The target was a TerB family tellurite resistance protein from an Ignavibacteriota bacterium, possibly a single domain of it.

Target sequence: MQFSYKDKGEFLRAFLILIRKDKNINKSEKQMTMVIGKYFGFEKKFCEDAISHLLENEFLSEKPPVFSSKEIAHFFVKEVTHIMEQIKPMNDEEKEWLLEIAKVNNVNDMII

Starting minibinder sequence: MLKEKILKELEKKRDLLGDDLFEEQYEEVENTDDEEELKVLKKDIAAIIRLAEKLKKEVEGNQ

The two are predicted to dock like this:
């Protein structure tokens, strides 16, 4: 799968928006953010700062991402859903966010 | 024995997680004695490992 620089940034942004929906960032969610940052080549300090300021960051766009391919969008929705359900049941706002991302990327048929 | 099983799995995945994240997880498991808390940690660690494996495959496997 070919992730552009924009795809990587949007993937991280969309994940950060997701985990902030319940207004509580737990340790596992922080650690998942650090893993995303590691494999997408973001600096450790950047990811740490993004997490530490997440709940009060008024400038973080809540526009759903449009990824460069349906394959990337499907990967985000599918894998993030699996992982969040292992950590904690998602609330309605978190589910709506993932559904909105699936809608704008035309991958609705991959949501279970 | 649950603690030791979790620590062994973390050792197997050290390169995948990176030193900083590995050490943080390892210390947390070492300092946890309650079995119900260890079960939660095991579940959370498995989810983090899964995410890392999927990202590595899709990012590095295409390079």
């Amino acid at each position: 799968m070919q992730f552009s620089y924009k795809d990587k940034g949007e993937f991280l942004r969309a994940f950060l928006i997701l985990i902030r929906k319940d207004k509580n960032i737990n340790k596992s969610e922080k650690q998942m953010t650090m893993v995303i940052g590691k494999y997408f080549g973001f600096e450790k300090k950047f990811c740490e700062d993004a997490i530490s300021h997440l709940l009060e960051n008024e400038f973080l766009s809540e526009k759903p991402p449009v990824f460069s391919s349906k394959e990337i969008a499907h990967f985000f929705v599918k894998e993030v859903t699996h992982i969040m359900e292992q950590i904690k049941p998602m609330n309605d706002e978190e589910k709506e966010w993932l559904l909105e991302i699936a809608k704008v990327n035309n991958v609705n048929d991959m949501i279970i | 024995m649950l603690k030791e099983k979790i620590l062994k799995e973390l050792e197997k995945k050290r390169d995948l997680l990176g030193d900083d994240l590995f050490e943080e997880q390892y210390e947390e498991v070492e300092n946890t004695d309650d079995e119900e808390e260890l079960k939660v940690l095991k579940k959370d660690i498995a989810a983090i490992i899964r995410l890392a494996e999927k990202l590595k495959k899709e990012v590095e496997g295409n390079q």

All structures and outcomes described here were computed predictions, not laboratory measurements.

## Variant 1: Leu55 and Glu58 to His

In the binder's third helix, Leu55 lay against target Val35, Ile36, Tyr39, Phe40 and Phe75, and Glu58 against target Met1 and Phe75. Mutating both to His was predicted to be strongly deleterious. His58 kept the same partners, while His55 exchanged Val35 for Phe11. A polar ring may have suited this hydrophobic patch poorly, though either mutation could have been responsible.

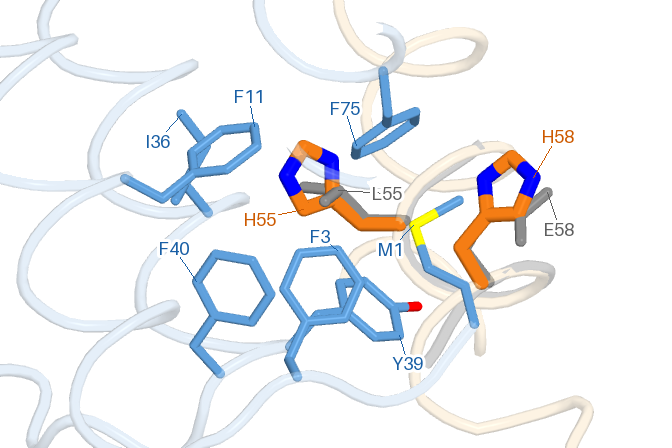
Leu55 to His and Glu58 to His near target Met1, Tyr39, Phe40 and Phe75, with old side chains gray, new ones orange and target residues blue. Here and below, any dashes link polar atoms that lie close in one sampled model; the discussion ignores those that don't recur across predictions.

## Variant 2: Glu28 to Met

Glu28, in the binder's second helix, formed a salt bridge with target Lys27. With Met there, computed binding went up, and this variant became the parent. Met28 still rested on Lys27, perhaps covering the lysine's hydrocarbon stem more profitably than the charged Glu had.

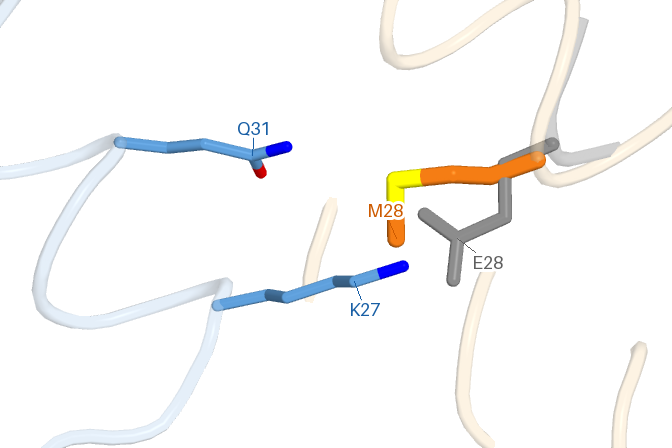
Glu28 to Met beside target Lys27 and Gln31.

## Variant 3: Lys43 to Arg, Leu55 to Met

Binder Lys43, in the third helix, hydrogen-bonded to the backbone of target Gln86 and Ile87, while Leu55 occupied the hydrophobic patch. The double mutation was predicted to be neutral and was not kept. Arg43 preserved those bonds, and Met55 retained the patch except for Val35. Both probably conserved the chemistry that mattered.

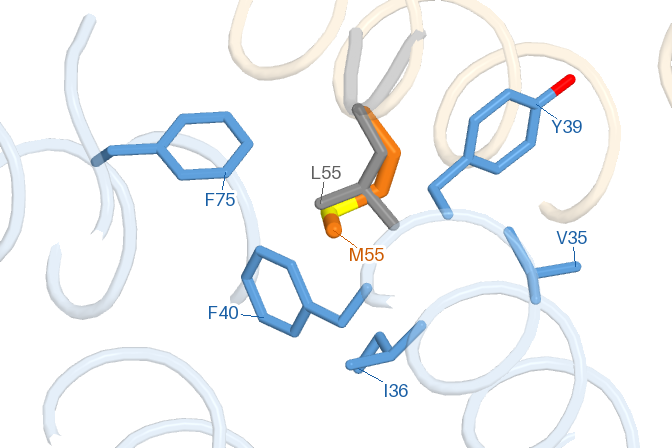
Leu55 to Met among target Val35, Ile36, Tyr39, Phe40 and Phe75.

## Variant 4: Asp15 to Ala

Asp15, in the binder's first helix, only grazed target Lys38 and Tyr39. Its mutation to Ala was predicted to weaken binding sharply. Ala15 made no lasting contact, binder Asp20 lost its salt bridge to target Lys44, and the backbone hydrogen bond to Tyr39 shifted from binder Leu16 to Leu17. Asp15 may have helped position this stretch of the binder.

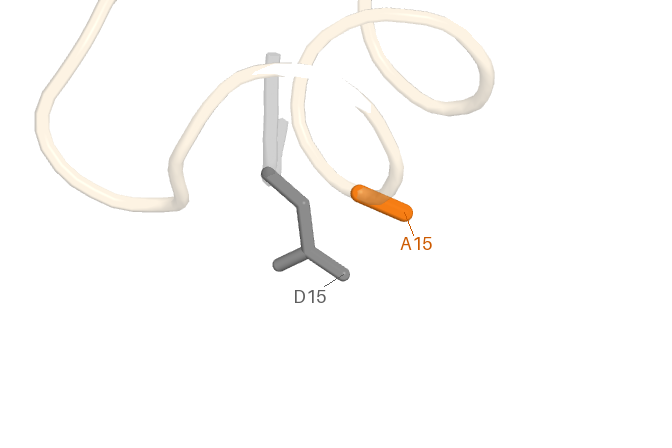
Asp15 to Ala, with no target residue near enough to draw.

## Variant 5: Leu16 to Ala

Binder Leu16, also in the first helix, hydrogen-bonded through its backbone to target Tyr39. Trimming it to Ala left computed binding about the same, and the parent stayed. The bond survived, as expected of one that needed no particular side chain.

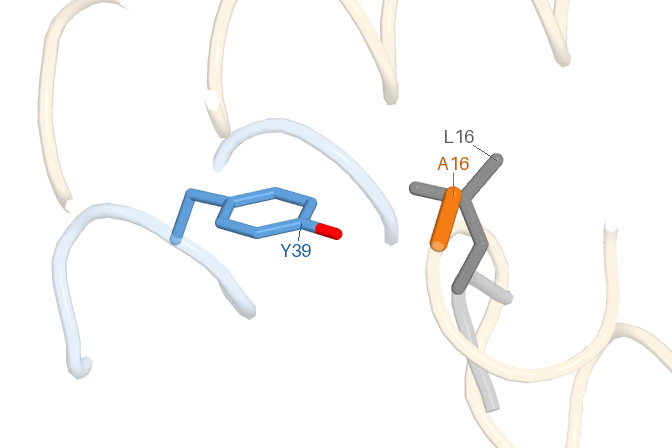
Leu16 to Ala next to target Tyr39.

## Variant 6: Lys56 to Arg

In the binder's third helix, Lys56 leaned on target Tyr39. Mutation to Arg was predicted to be neutral and was set aside. Arg56 met the same ring, suggesting that either long, basic side chain served.

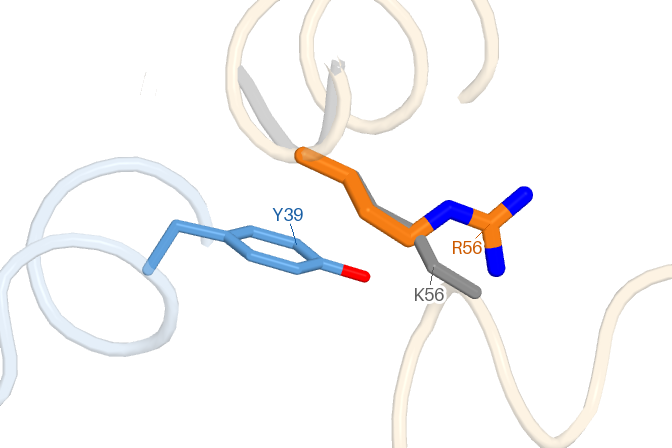
Lys56 to Arg against target Tyr39.

## Variant 7: Leu16 to Tyr, Ile48 to Glu

Binder Leu16 supplied the backbone bond to target Tyr39, and third-helix Ile48 touched target Ser28 and Gln31. This variant was a poorer predicted binder. Tyr16 kept its bond, while Glu48 hydrogen-bonded to Ser28 and lay against Gln31 and Met32. Partly burying a charge may have cost more than the new bond repaid, although Tyr16 could also have contributed.

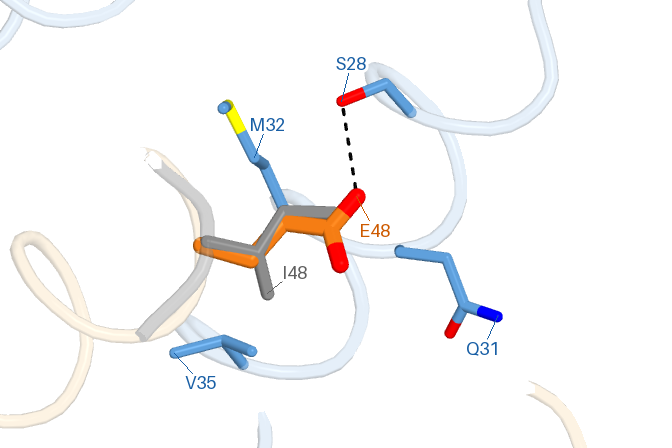
Ile48 to Glu near target Ser28, Gln31, Met32 and Val35.

## Variant 8: Asp20 to Gln

Asp20, in the binder's second helix, formed a salt bridge with target Lys44. Mutation to Gln was predicted to diminish binding. Gln20 still hydrogen-bonded to the lysine, but an uncharged amide probably attracted it less. Binder Lys43 also lost its hold on target Gln86 and Ile87.

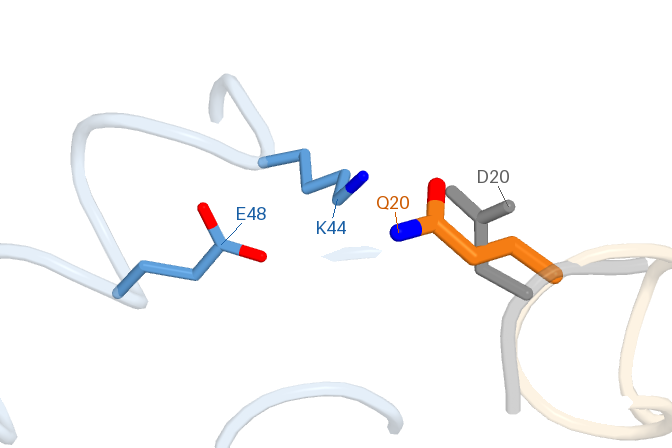
Asp20 to Gln near target Lys44 and Glu48.

## Variant 9: Leu17 to Met, Ile48 to Val

Leu17, in the binder's first helix, brushed target Lys38, while Ile48 sat against target Ser28 and Gln31. Together the mutations were predicted to boost binding, and both passed into the new parent. Met17 lightly touched Val35 and Lys38, Val48 met Gln31 and Met32, and binder Ala47 shifted from target Ile87 to Ile83. The smaller Val may have let the helix settle more snugly, but neither mutation was tested alone.

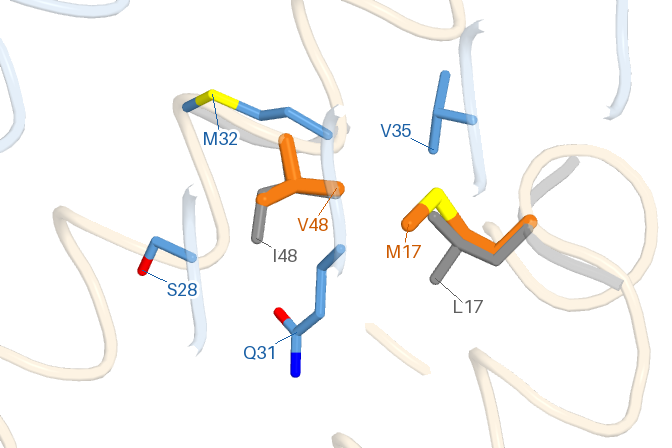
Ile48 to Val and Leu17 to Met near target Ser28, Gln31, Met32 and Val35.

## Variant 10: Ala52 to Gln

Ala52, in the binder's third helix, faced target Val35. With Gln in its place, computed binding went down steeply. Gln52 reached Tyr39 as well, but binder Leu16 lost its backbone bond to that tyrosine. The longer, polar side chain probably crowded a spot suited to a methyl group.

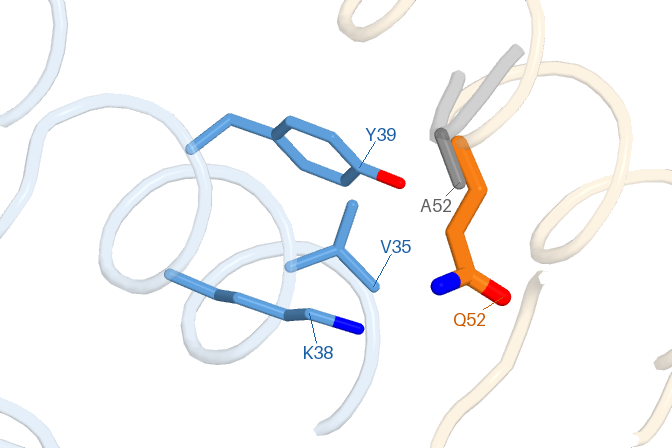
Ala52 to Gln beside target Val35, Lys38 and Tyr39.

## Variant 11: Leu21 to Ile

Binder Leu21, in the second helix, rested on target Gln31. Mutation to Ile was predicted to leave binding essentially unchanged, so Leu remained. Ile21 also reached target Met34 and Val35, showing that wider contact did not guarantee a better prediction.

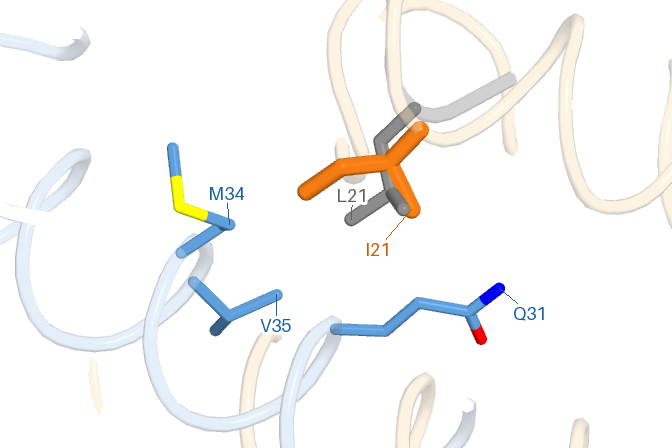
Leu21 to Ile near target Gln31, Met34 and Val35.

## Variant 12: Met17 to Trp

The parent's Met17 made only glancing contact with target Val35 and Lys38. The Trp variant was a much poorer predicted binder. Trp17 merely skimmed Gln31 and Lys38, while binder Leu21 and Gln25 lost their packing and hydrogen bond, respectively, with target Gln31. The bulky ring may have displaced the second helix.

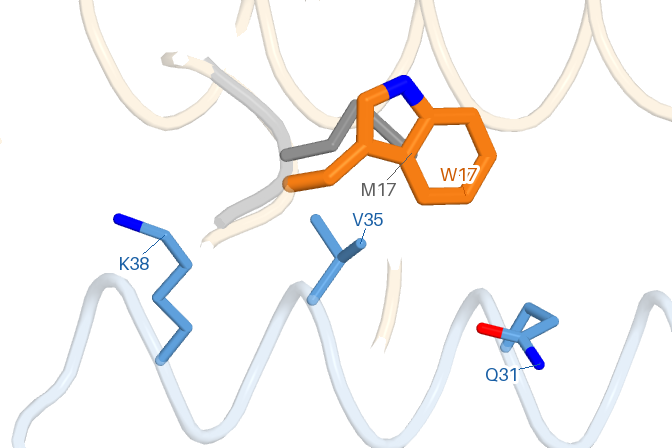
Met17 to Trp near target Gln31, Val35 and Lys38.

## Variant 13: Asp44 to Tyr

Asp44, in the binder's third helix, touched target Ile87. Mutation to Tyr was predicted to be deleterious. Tyr44 added contact with target Ser28, but binder Ala47 slipped from target Ile83 and Gln86 to Ile87, and binder Lys43 lost its backbone bond to Gln86. The larger ring probably nudged the helix out of place.

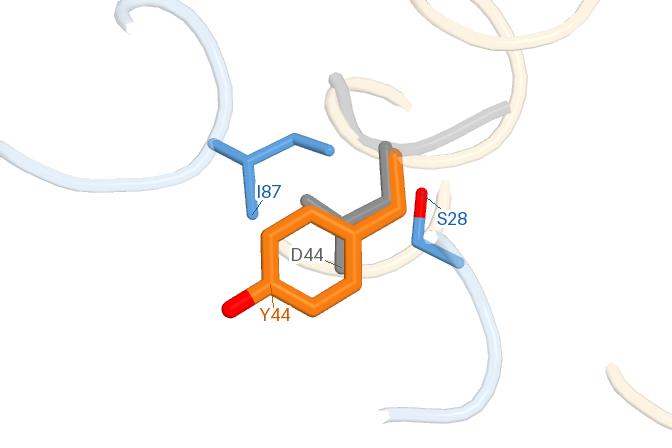
Asp44 to Tyr with target Ser28 and Ile87.

## Variant 14: Lys54 to Thr, Lys56 to Arg

In the binder's third helix, Lys54 lay on target Phe75 and formed a salt bridge with Glu79, while Lys56 touched target Tyr39. Computed binding barely moved with this pair, and the parent was retained. Thr54 still touched Phe75 and Glu79, and Arg56 stayed on Tyr39. Since Arg56 alone had been neutral earlier, the lost salt bridge appeared dispensable.

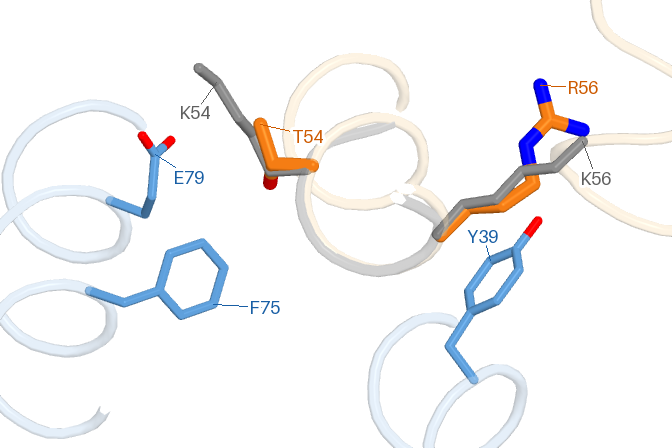
Lys54 to Thr and Lys56 to Arg with target Tyr39, Phe75 and Glu79.

## Variant 15: Asn62 to Ile

Asn62, in the binder's C-terminal loop, touched target Met1. Mutation to Ile was predicted to be neutral and was not adopted. Ile62 found no stable partner, so this contact between chain ends probably contributed little.

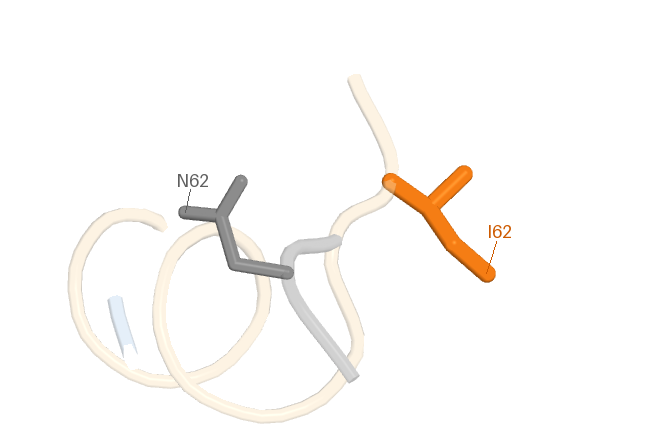
Asn62 to Ile, with the old binder overlaid on the new pose and no target residue near enough to draw.

## Variant 16: Arg50 to Met, Leu55 to Gln

Arg50, in the binder's third helix, formed a salt bridge with target Glu79 and lay along His82 and Ile83, while Leu55 filled the hydrophobic patch. The pair of mutations was predicted to weaken binding. Met50 touched target Ile83 and Gln86 without the salt bridge, and Gln55 lost target Val35 and Phe40. Polarity at position 55 was again a plausible cause, though it could not be separated from the loss of Arg50.

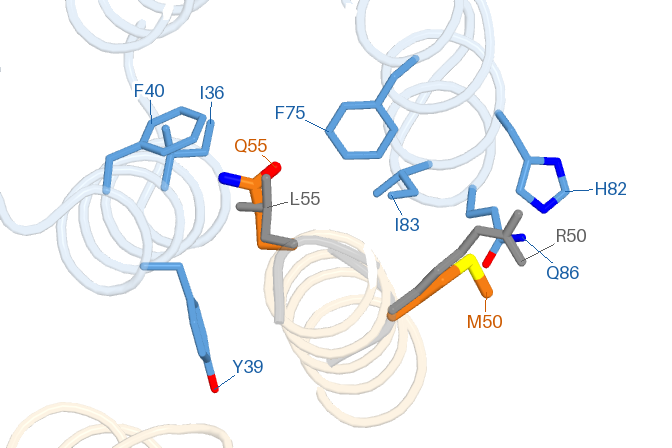
Leu55 to Gln and Arg50 to Met near target Ile36, Tyr39, Phe40, Phe75, Ile83 and Gln86.

## The final design

Variant 9, carrying Leu17 to Met, Glu28 to Met and Ile48 to Val, was the best overall and a far better predicted binder than the starting design.

Final sequence: MLKEKILKELEKKRDLMGDDLFEEQYEMVENTDDEEELKVLKKDIAAVIRLAEKLKKEVEGNQ

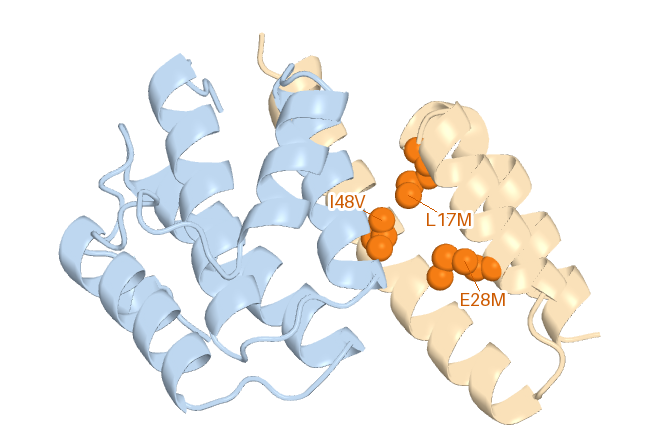
The final complex, with the target pale blue, the binder pale orange and side chains that differ from the start as orange spheres.

## What the predictions favored

The binder's third helix carried the modelled interface, with Val48, Leu51, Ala52, Leu55 and Val59 covering a largely hydrophobic target surface that included Met32, Val35, Ile36, Tyr39, Phe40, Phe75 and Ile83. The predictions favored compact nonpolar side chains at binder positions 48 and 52, and Leu or Met at 55, although 48 and 55 were only changed alongside other positions. Leu51 and Val59 went untested.

Around that core, they favored Met28 against target Lys27, an acidic Asp20 opposite target Lys44, and keeping Asp15 despite its faint contact. Binder positions 16, 21, 43, 54, 56 and 62 tolerated some substitution.

They disfavored bulky aromatics at binder positions 17 and 44, a long polar side chain at 52 and, less certainly, polar or charged groups at 48 and 55. Extra contacts offered no predicted benefit when they came with the loss of neighboring ones.